# Nanobody design against a bacterial RidA family protein

The target was a bacterial RidA family protein.

Target sequence: MARIPIAPPGMKDQRPRYTLGWRVGNTIYVAGQLPYDKDGNLVGKGDIKAQTRRIFEQIKMIVEAGGGKMDDVVKVTVFVIDVRYREAYGEVRSEFFGPNPPASTLVQISNLAIPEALIEIEAVAALDS

Starting nanobody, numbered sequentially: QVQLVESGGGSVQAGGSLRLSCAASGVTDIRIFMGWFRQAPGKQREFVAAISARSGSAYYADSVKGRFTITRDNAKNTMYLQMDSLKPEDTAVYYCNAQFISKTDELLEYWGQGTQVTVSS

Here is the predicted structure of the unmutated complex.
């Protein structure tokens, strides 16, 4: 089964540190996303909704670069530094998914890799063809 | 064999408009993105805009947001870049770019020959 590394136009390529995503057959694996601009600087300091929206925009670009669409996302795993962000996260998530949103895990963790990051999201998409 | 053919380049005064076209032929694979990059003399090639083949979502470099619009015509396998409110800084060779996934699951990238855009003050 072929493995295709994903490098969306307009996003900073993180290789060789890690690949933003992999397409394996009809499955797309999206690396955990932090809310970066095109230059690798954090977006939305102190703003959970801005960070969440930026991350979902990044996930959408990666899934599309793998030949999918956002409706193909079947699983998200969400790491927050404060579980009380759940409602605000959910409001933004609804902007990106239709009536059948992905299976979801949300957990609180102590820290993310960047101190000002409030949230990180990884995703899996399953293509229908 | 995929071929990309740009057209619509030329010279305009600042504040003017141009519309670039990129016609793709020989497409037998899954098209992922089509887009535009540009290169001014002595500078690195930079991203301008892209459009997703499946969703139609458009993405823009900050320097062109609000002034440029990328669209597509799937029936003609053609992509367009409407460039409004042009500035001398927009002067560059504009390259059409396309990304495909081959039948053997390889990511393939194709470039057009480029079309000159010149914006005079």
């Amino acid at each position: 089964m072929a493995r295709i590394p994903i490098a969306p136009p307009g996003m900073k390529d993180q290789r060789p540190r890690y690949t933003l995503g992999w397409r394996v057959g009809n499955t797309i694996y999206v690396a955990g996303q932090l809310p970066y601009d095109k230059d690798g600087n954090l977006v939305g300091k102190g703003d959970i909704k801005a960070q969440t929206r930026r991350i979902f925009e990044q996930i959408k670009m990666i899934v599309e670069a793998g030949g999918g669409k956002m409706d193909d996302v079947v699983k998200v795993t969400v790491f927050v530094i404060d579980v009380r962000y759940r409602e605000a996260y959910g409001e933004v998530r609804s902007e990106f998914f239709g009536p059948n949103p992905p299976a979801s895990t949300l957990v609180q963790i102590s820290n993310l890799a960047i101190p000002e990051a409030l949230i990180e999201i990884e995703a899996v998409a399953a293509l229908d063809s | 064999q995929v071929q990309l053919v740009e057209s619509g380049g030329g010279s305009v005064q600042a504040g003017g408009s141009l519309r670039l076209s990129c016609a793709a032929s020989g497409v037998t694979d899954i098209r992922i993105f089509m887009g535009w990059f540009r290169q001014a003399p002595g500078k690195q090639r930079e991203f301008v805009a892209a459009i997703s083949a499946r969703s139609g979502s458009a993405y823009y470099a900050d320097s062109v947001k609000g002034r440029f619009t990328i669209t597509r015509d799937n029936a003609k396998n053609t992509m367009y870049l409407q460039m409004d409110s042009l500035k001398p800084e927009d002067t560059a060779v504009y390259y059409c770019n396309a990304q495909f996934i081959s039948k053997t699951d390889e990511l393939l990238e194709y470039w057009g020959q480029g079309t000159q855009v010149t914006v005079s003050s």

All structures and effects on binding here were computational predictions rather than measurements.

## Step 1: E106R

The predicted effect of E106R on binding was neutral. Neither glutamate nor arginine at this CDR3 position held a steady target contact, which may explain why reversing the charge mattered little. Elsewhere, binder Arg54 gained a salt bridge to target Asp72. The starting nanobody remained the working design.

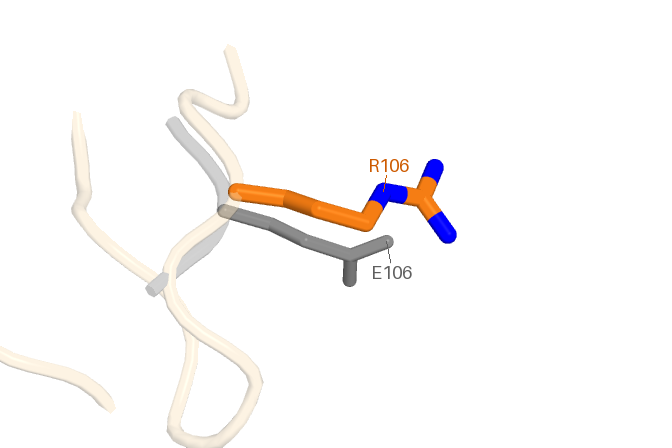
E106R, with no target residue near enough to draw; close-ups show old side chains in gray, new ones in orange and target residues in blue. The close-ups each come from a single predicted structure, whose polar contacts are dashed; the description keeps to bonds found in a majority of the models.

## Step 2: I30E+S52M+D105M

Basically, I30E+S52M+D105M pushed predicted binding upward, and this became the working design. In CDR3, Met105 kept the aspartate's contacts with target Ala2 and Ile4 and also reached Arg23 and Gly25. A flexible, nonpolar chain plausibly suited that partly hydrophobic patch, although no mutation was tested alone. Met52 in CDR2 lay against target Glu64, as serine had, and position 30 in CDR1 still had no steady partner.

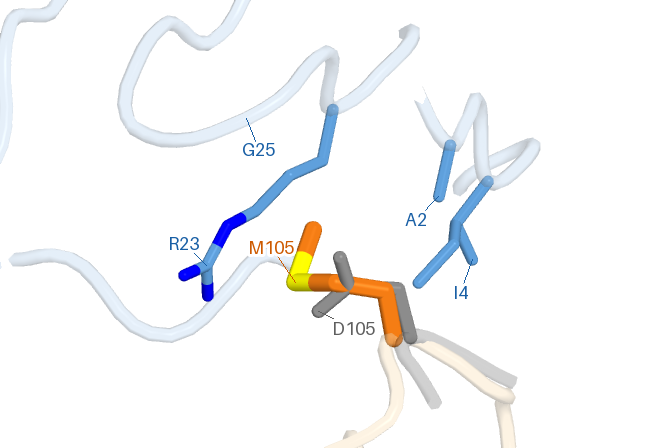
D105M with target Ala2, Ile4, Arg23 and Gly25.

## Step 3: E106Q

With E106Q, binding would probably have been unchanged. Glutamate and glutamine both only grazed target Ile4, again suggesting that charge mattered little at this peripheral position. Glu106 stayed.

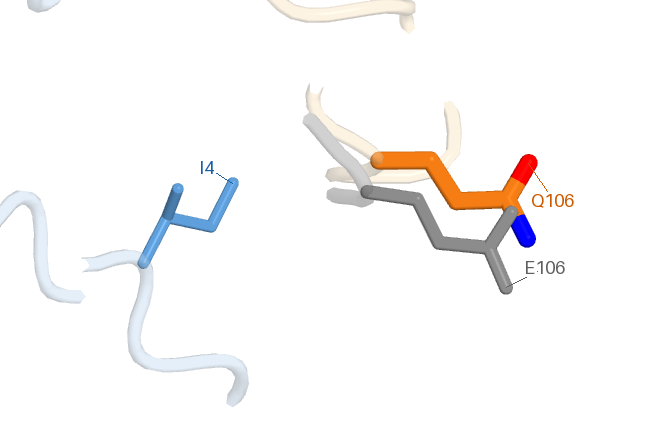
E106Q beside target Ile4.

## Step 4: S57D+Y59H+I101E

The predicted effect of S57D+Y59H+I101E was strongly negative: the complex could not be modelled reliably, and the variant was dropped. In the working design's CDR2, Ser57 hydrogen-bonded to target Lys60, while Tyr59 rested against Met61 and hydrogen-bonded to Glu64. Ile101 in CDR3 contacted target Ile4, Arg23 and Gly66. Placing a charge beside Ile4 or shortening the tyrosine could each have been costly.

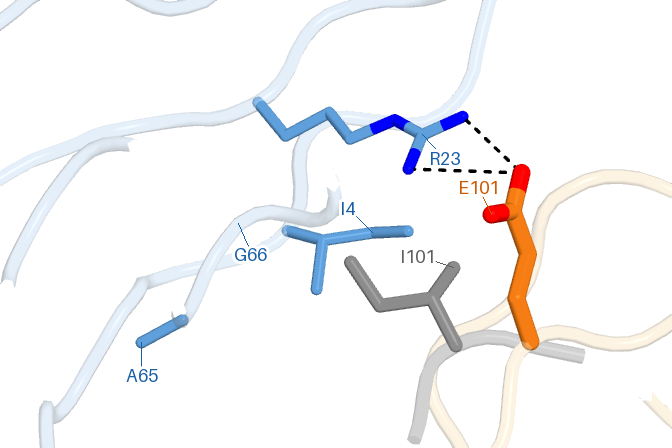
I101E with target Ile4, Arg23, Ala65 and Gly66.

## Step 5: S57G+Y59L+M105T

S57G+Y59L+M105T sent predicted binding sharply downward, left the binder's placement uncertain and was discarded. Glycine and leucine lacked the hydroxyls that had bonded to target Lys60 and Glu64, and threonine offered less reach than Met105. Any of these losses might have contributed.

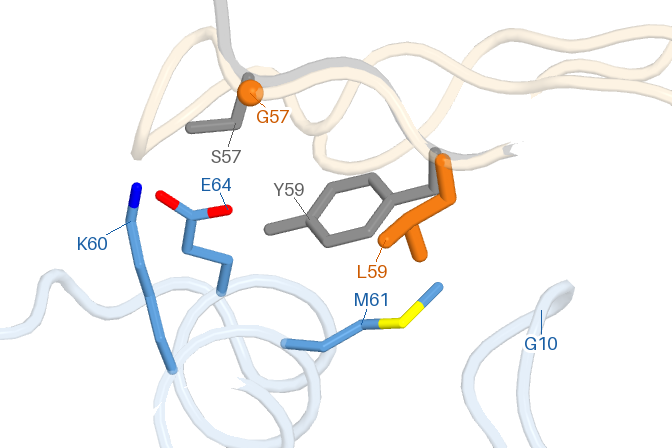
Y59L and S57G overlaid on the earlier pose, near target Lys60, Met61 and Glu64.

## Step 6: R54L+I101S+E106D

With R54L+I101S+E106D, binding would probably have been compromised, so the working design stood. In CDR2, Arg54 had hydrogen-bonded to the backbone of target Gly67 and Gly68, whereas leucine leaned against Lys69. Ser101 lost the isoleucine's packing and only brushed target Arg23, and Asp106 remained marginal. The binder also shifted. Lost nonpolar bulk at 101 was a plausible but unisolated cause.

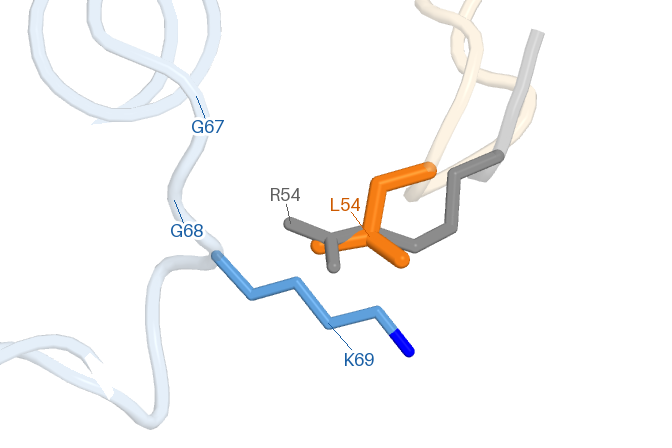
R54L with target Gly67, Gly68 and Lys69.

## Step 7: F33W

The predicted effect of F33W was strongly positive, and it was carried forward. Phe33 in CDR1 had touched target Pro9, Glu64 and Ala65; tryptophan kept only Pro9. The binder shifted, with its Glu30 forming a salt bridge to target Arg23, its Arg31 leaving that like-charged residue, and its Ile32 settling against Ala65 and Gly67. Aromatic rings stack well on proline, so the broader indole may have seated the loop better, though the contacts alone did not explain so large a gain.

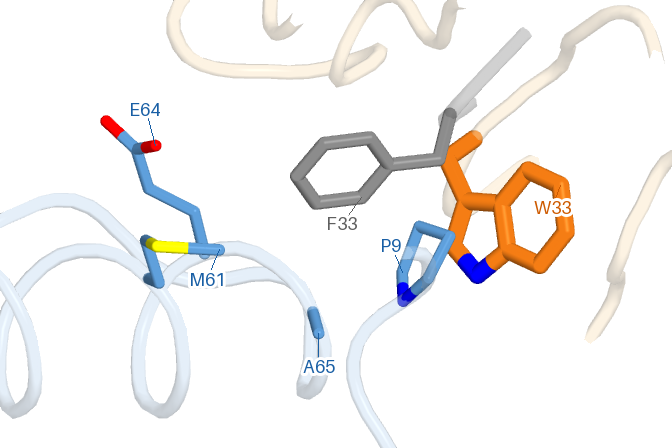
F33W with target Pro9, Met61, Glu64 and Ala65.

## Step 8: R54E+I101E+E106A

R54E+I101E+E106A drove predicted binding far downward, gave no dependable complex and was rejected. Glutamate could not donate Arg54's hydrogen bond to the target Gly67 backbone, and Glu101 again replaced a nonpolar contact with target Ile4 by a charge. Glu106 had little contact to lose. Sharing I101E with step 4 made that mutation a suspect, without proving it responsible.

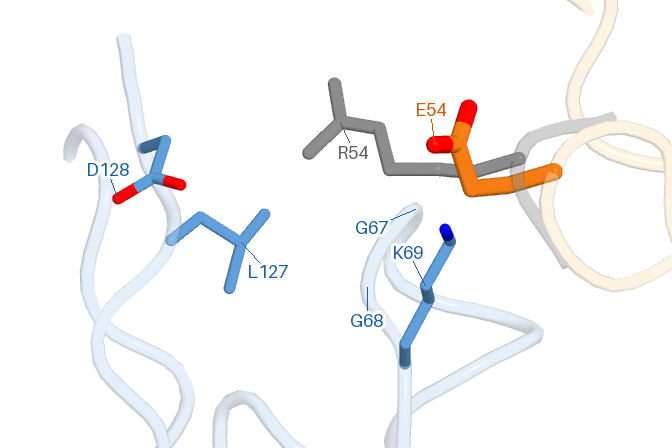
R54E near target Gly67, Gly68, Lys69 and Asp128.

## Step 9: R54K+S57W+I101V

With R54K+S57W+I101V, binding would probably have been severely compromised. No trustworthy arrangement emerged, and the mutations were dropped. Lysine kept the charge at 54 and valine the nonpolar character at 101. Tryptophan was the most drastic replacement, since Ser57 now hydrogen-bonded to both target Lys60 and Glu64, where a large ring may not have fitted.

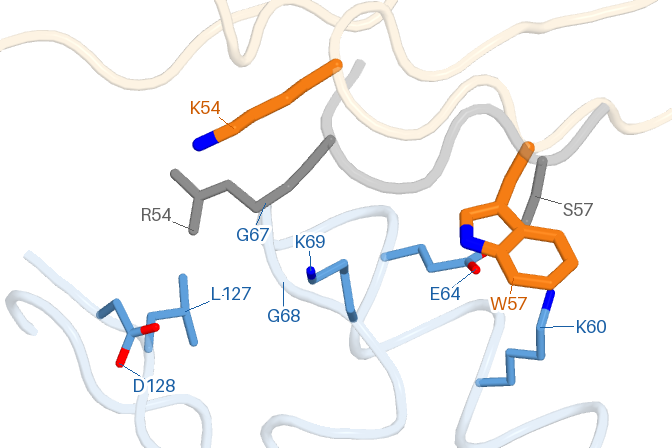
S57W and R54K overlaid on the earlier pose, near target Lys60, Glu64, Gly67 and Lys69.

## Step 10: M52H+S57Y+I101Y

The predicted effect of M52H+S57Y+I101Y was strongly negative, with no reliable docking, and the working design was kept. Rings replaced Met52 against target Pro9 and Glu64, Ser57 against Lys60 and Glu64, and Ile101 against Ile4 and Arg23. Crowding was a possible cause; tyrosine's hydroxyl also sits much farther from the backbone than serine's.

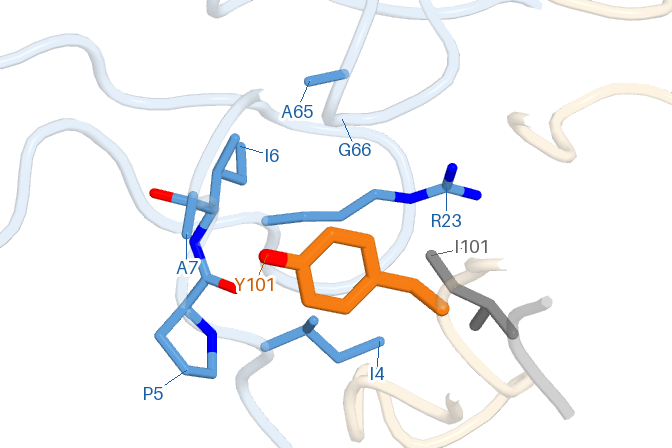
I101Y overlaid on the earlier pose, near target Ile4, Pro5, Arg23 and Ala65.

## Step 11: R31L+I32L+E109D

Basically, R31L+I32L+E109D moved predicted binding upward, giving a new working design. Positions 31 in CDR1 and 109 in CDR3 had no steady target contact before or after. Leu32 traded the isoleucine's packing against target Ala65 and Gly67 for light touches over a wider area. Meanwhile, binder Trp33 and Met52 gained contact with Ala65, and framework Phe37 with Pro9. Neighbors settling more snugly might have explained the gain, but no single mutation could be credited.

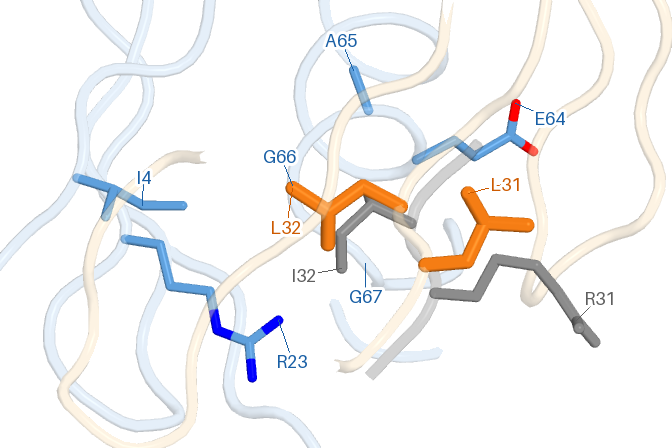
I32L and R31L near target Ile4, Arg23, Ala65 and Gly67.

## Step 12: A50I+S55P+S57L

With A50I+S55P+S57L, binding would probably have been much weaker; the binder could not be placed with confidence, and the variant was set aside. In CDR2, isoleucine added bulk where Ala50 met target Pro9. Proline and leucine removed the hydroxyls linking Ser55 to target Glu64 and Ser57 to Lys60 and Glu64, possibly leaving those charges poorly satisfied. Proline could also have distorted the loop.

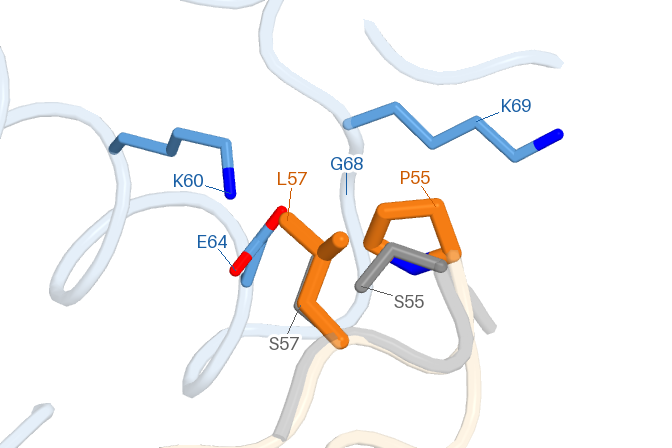
S57L and S55P overlaid on the earlier pose, near target Lys60, Glu64 and Lys69.

## Step 13: W33F+R54S+Y59E

The predicted effect of W33F+R54S+Y59E was negative, so it was not adopted. Phe33 kept target Pro9 but lost Ala65. Ser54 gave up the arginine's salt bridge to target Asp72 while bonding to the Gly68 backbone. Glu59 still touched target Met61 but lost the tyrosine's hydrogen bonds to Lys60 and Glu64. The decline agreed with step 7's preference for tryptophan, though the other mutations may have contributed.

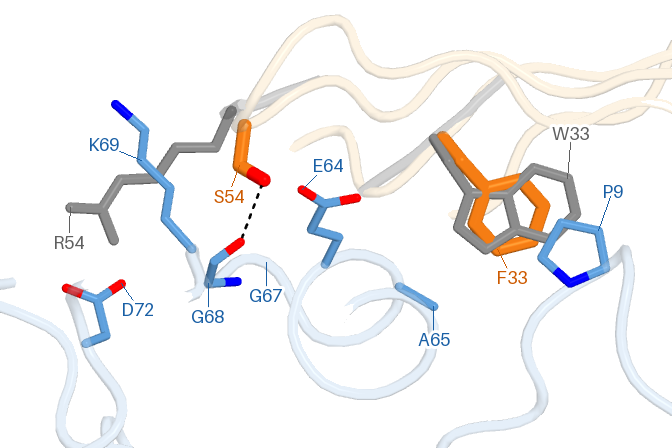
R54S and W33F with target Pro9, Ala65, Gly68 and Asp72.

## Step 14: L32H+A50V+I101M

L32H+A50V+I101M left predicted binding about level and was not kept. His32 replaced leucine's light touches with a hydrogen bond to the target Ala65 backbone and packing against Gly66 and Gly67. Val50 still met target Pro9, and Met101 still met Ile4 and Arg23. Modest nonpolar swaps seemed tolerable at 50 and 101, unless gains and losses had cancelled.

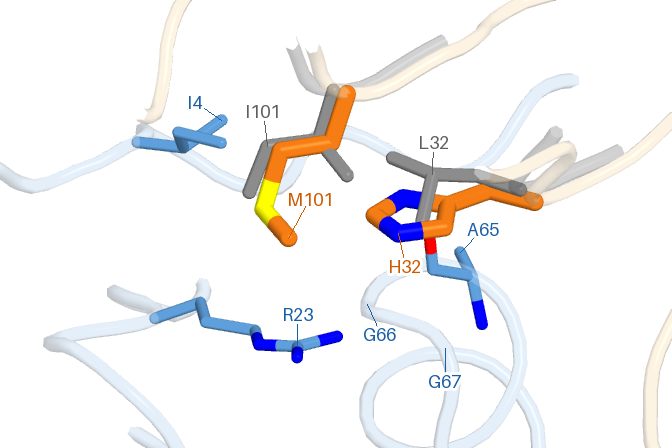
L32H and I101M with target Ile4, Arg23, Ala65 and Gly67.

## Step 15: E30R

With E30R, binding would probably have stayed much the same, and Glu30 was retained. Its salt bridge to target Arg23 gave way to like charges side by side, while Arg30 hydrogen-bonded to the target Ser129 backbone. Either the new bond compensated or the bridge had been worth little.

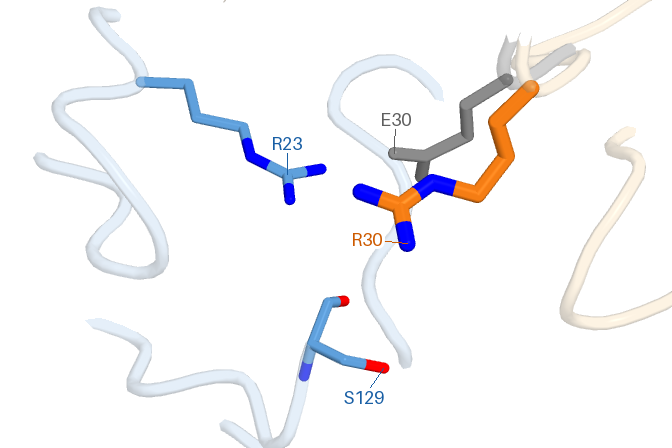
E30R with target Arg23 and Ser129.

## Step 16: R54M

The predicted effect of R54M was neutral, and Arg54 stayed. Methionine preserved the packing against target Gly67 and Lys69, losing both the salt bridge to Asp72 and the like-charge encounter with Lys69. Those changes may have offset each other. Positive charge at 54 therefore appeared dispensable.

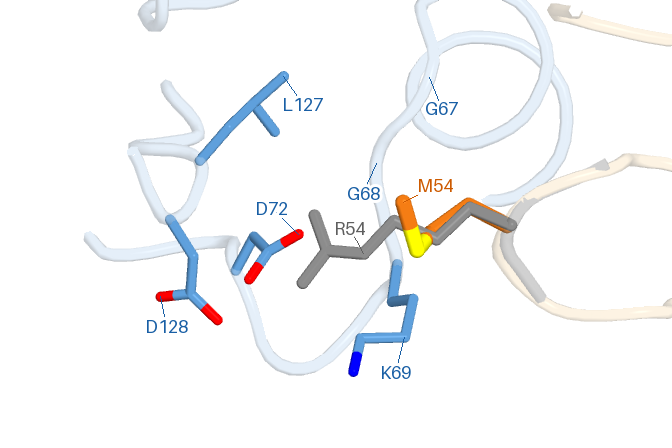
R54M with target Gly67, Lys69 and Asp72.

## The final design

The best design came from step 11 and carried I30E+R31L+I32L+F33W+S52M+D105M+E109D. Its interface was modelled confidently, and its predicted binding was far better than at the start.

Final sequence: QVQLVESGGGSVQAGGSLRLSCAASGVTDELLWMGWFRQAPGKQREFVAAIMARSGSAYYADSVKGRFTITRDNAKNTMYLQMDSLKPEDTAVYYCNAQFISKTMELLDYWGQGTQVTVSS

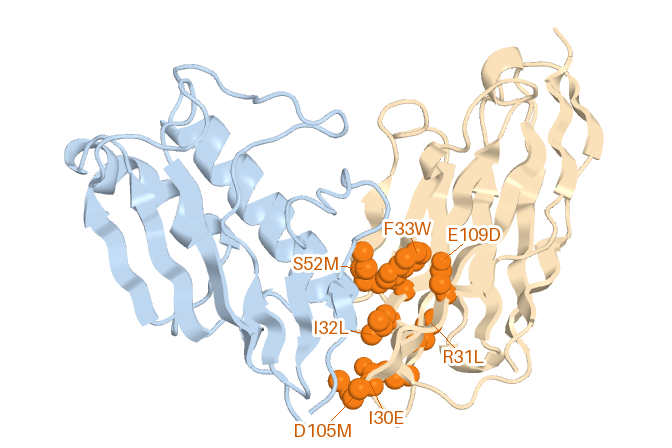
The final complex, with the target pale blue, the binder pale orange and side chains differing from the start as orange spheres.

## What this target wanted from a binder

The predictions favored aromatic and nonpolar cover over target Pro9 and Ala65. Tryptophan at binder position 33 gave the only isolated gain, and Phe37, Phe47, Ala50 and Met52 joined it around the proline.

At the target helix bearing Lys60 and Glu64, they favored keeping the binder's hydroxyls: Ser55, Ser57 and Tyr59. Every variant replacing Ser57 fared far worse, although each carried other mutations.

Near target Ala2, Ile4 and Arg23, they favored aliphatic CDR3 side chains: isoleucine or methionine at 101, methionine at 105 and leucine at 107. Charge mattered little in single mutations at binder positions 30, 54 and 106. The combinations to avoid were those that stripped the CDR2 hydroxyls, added bulk at 57, or put a polar or charged side chain at 101.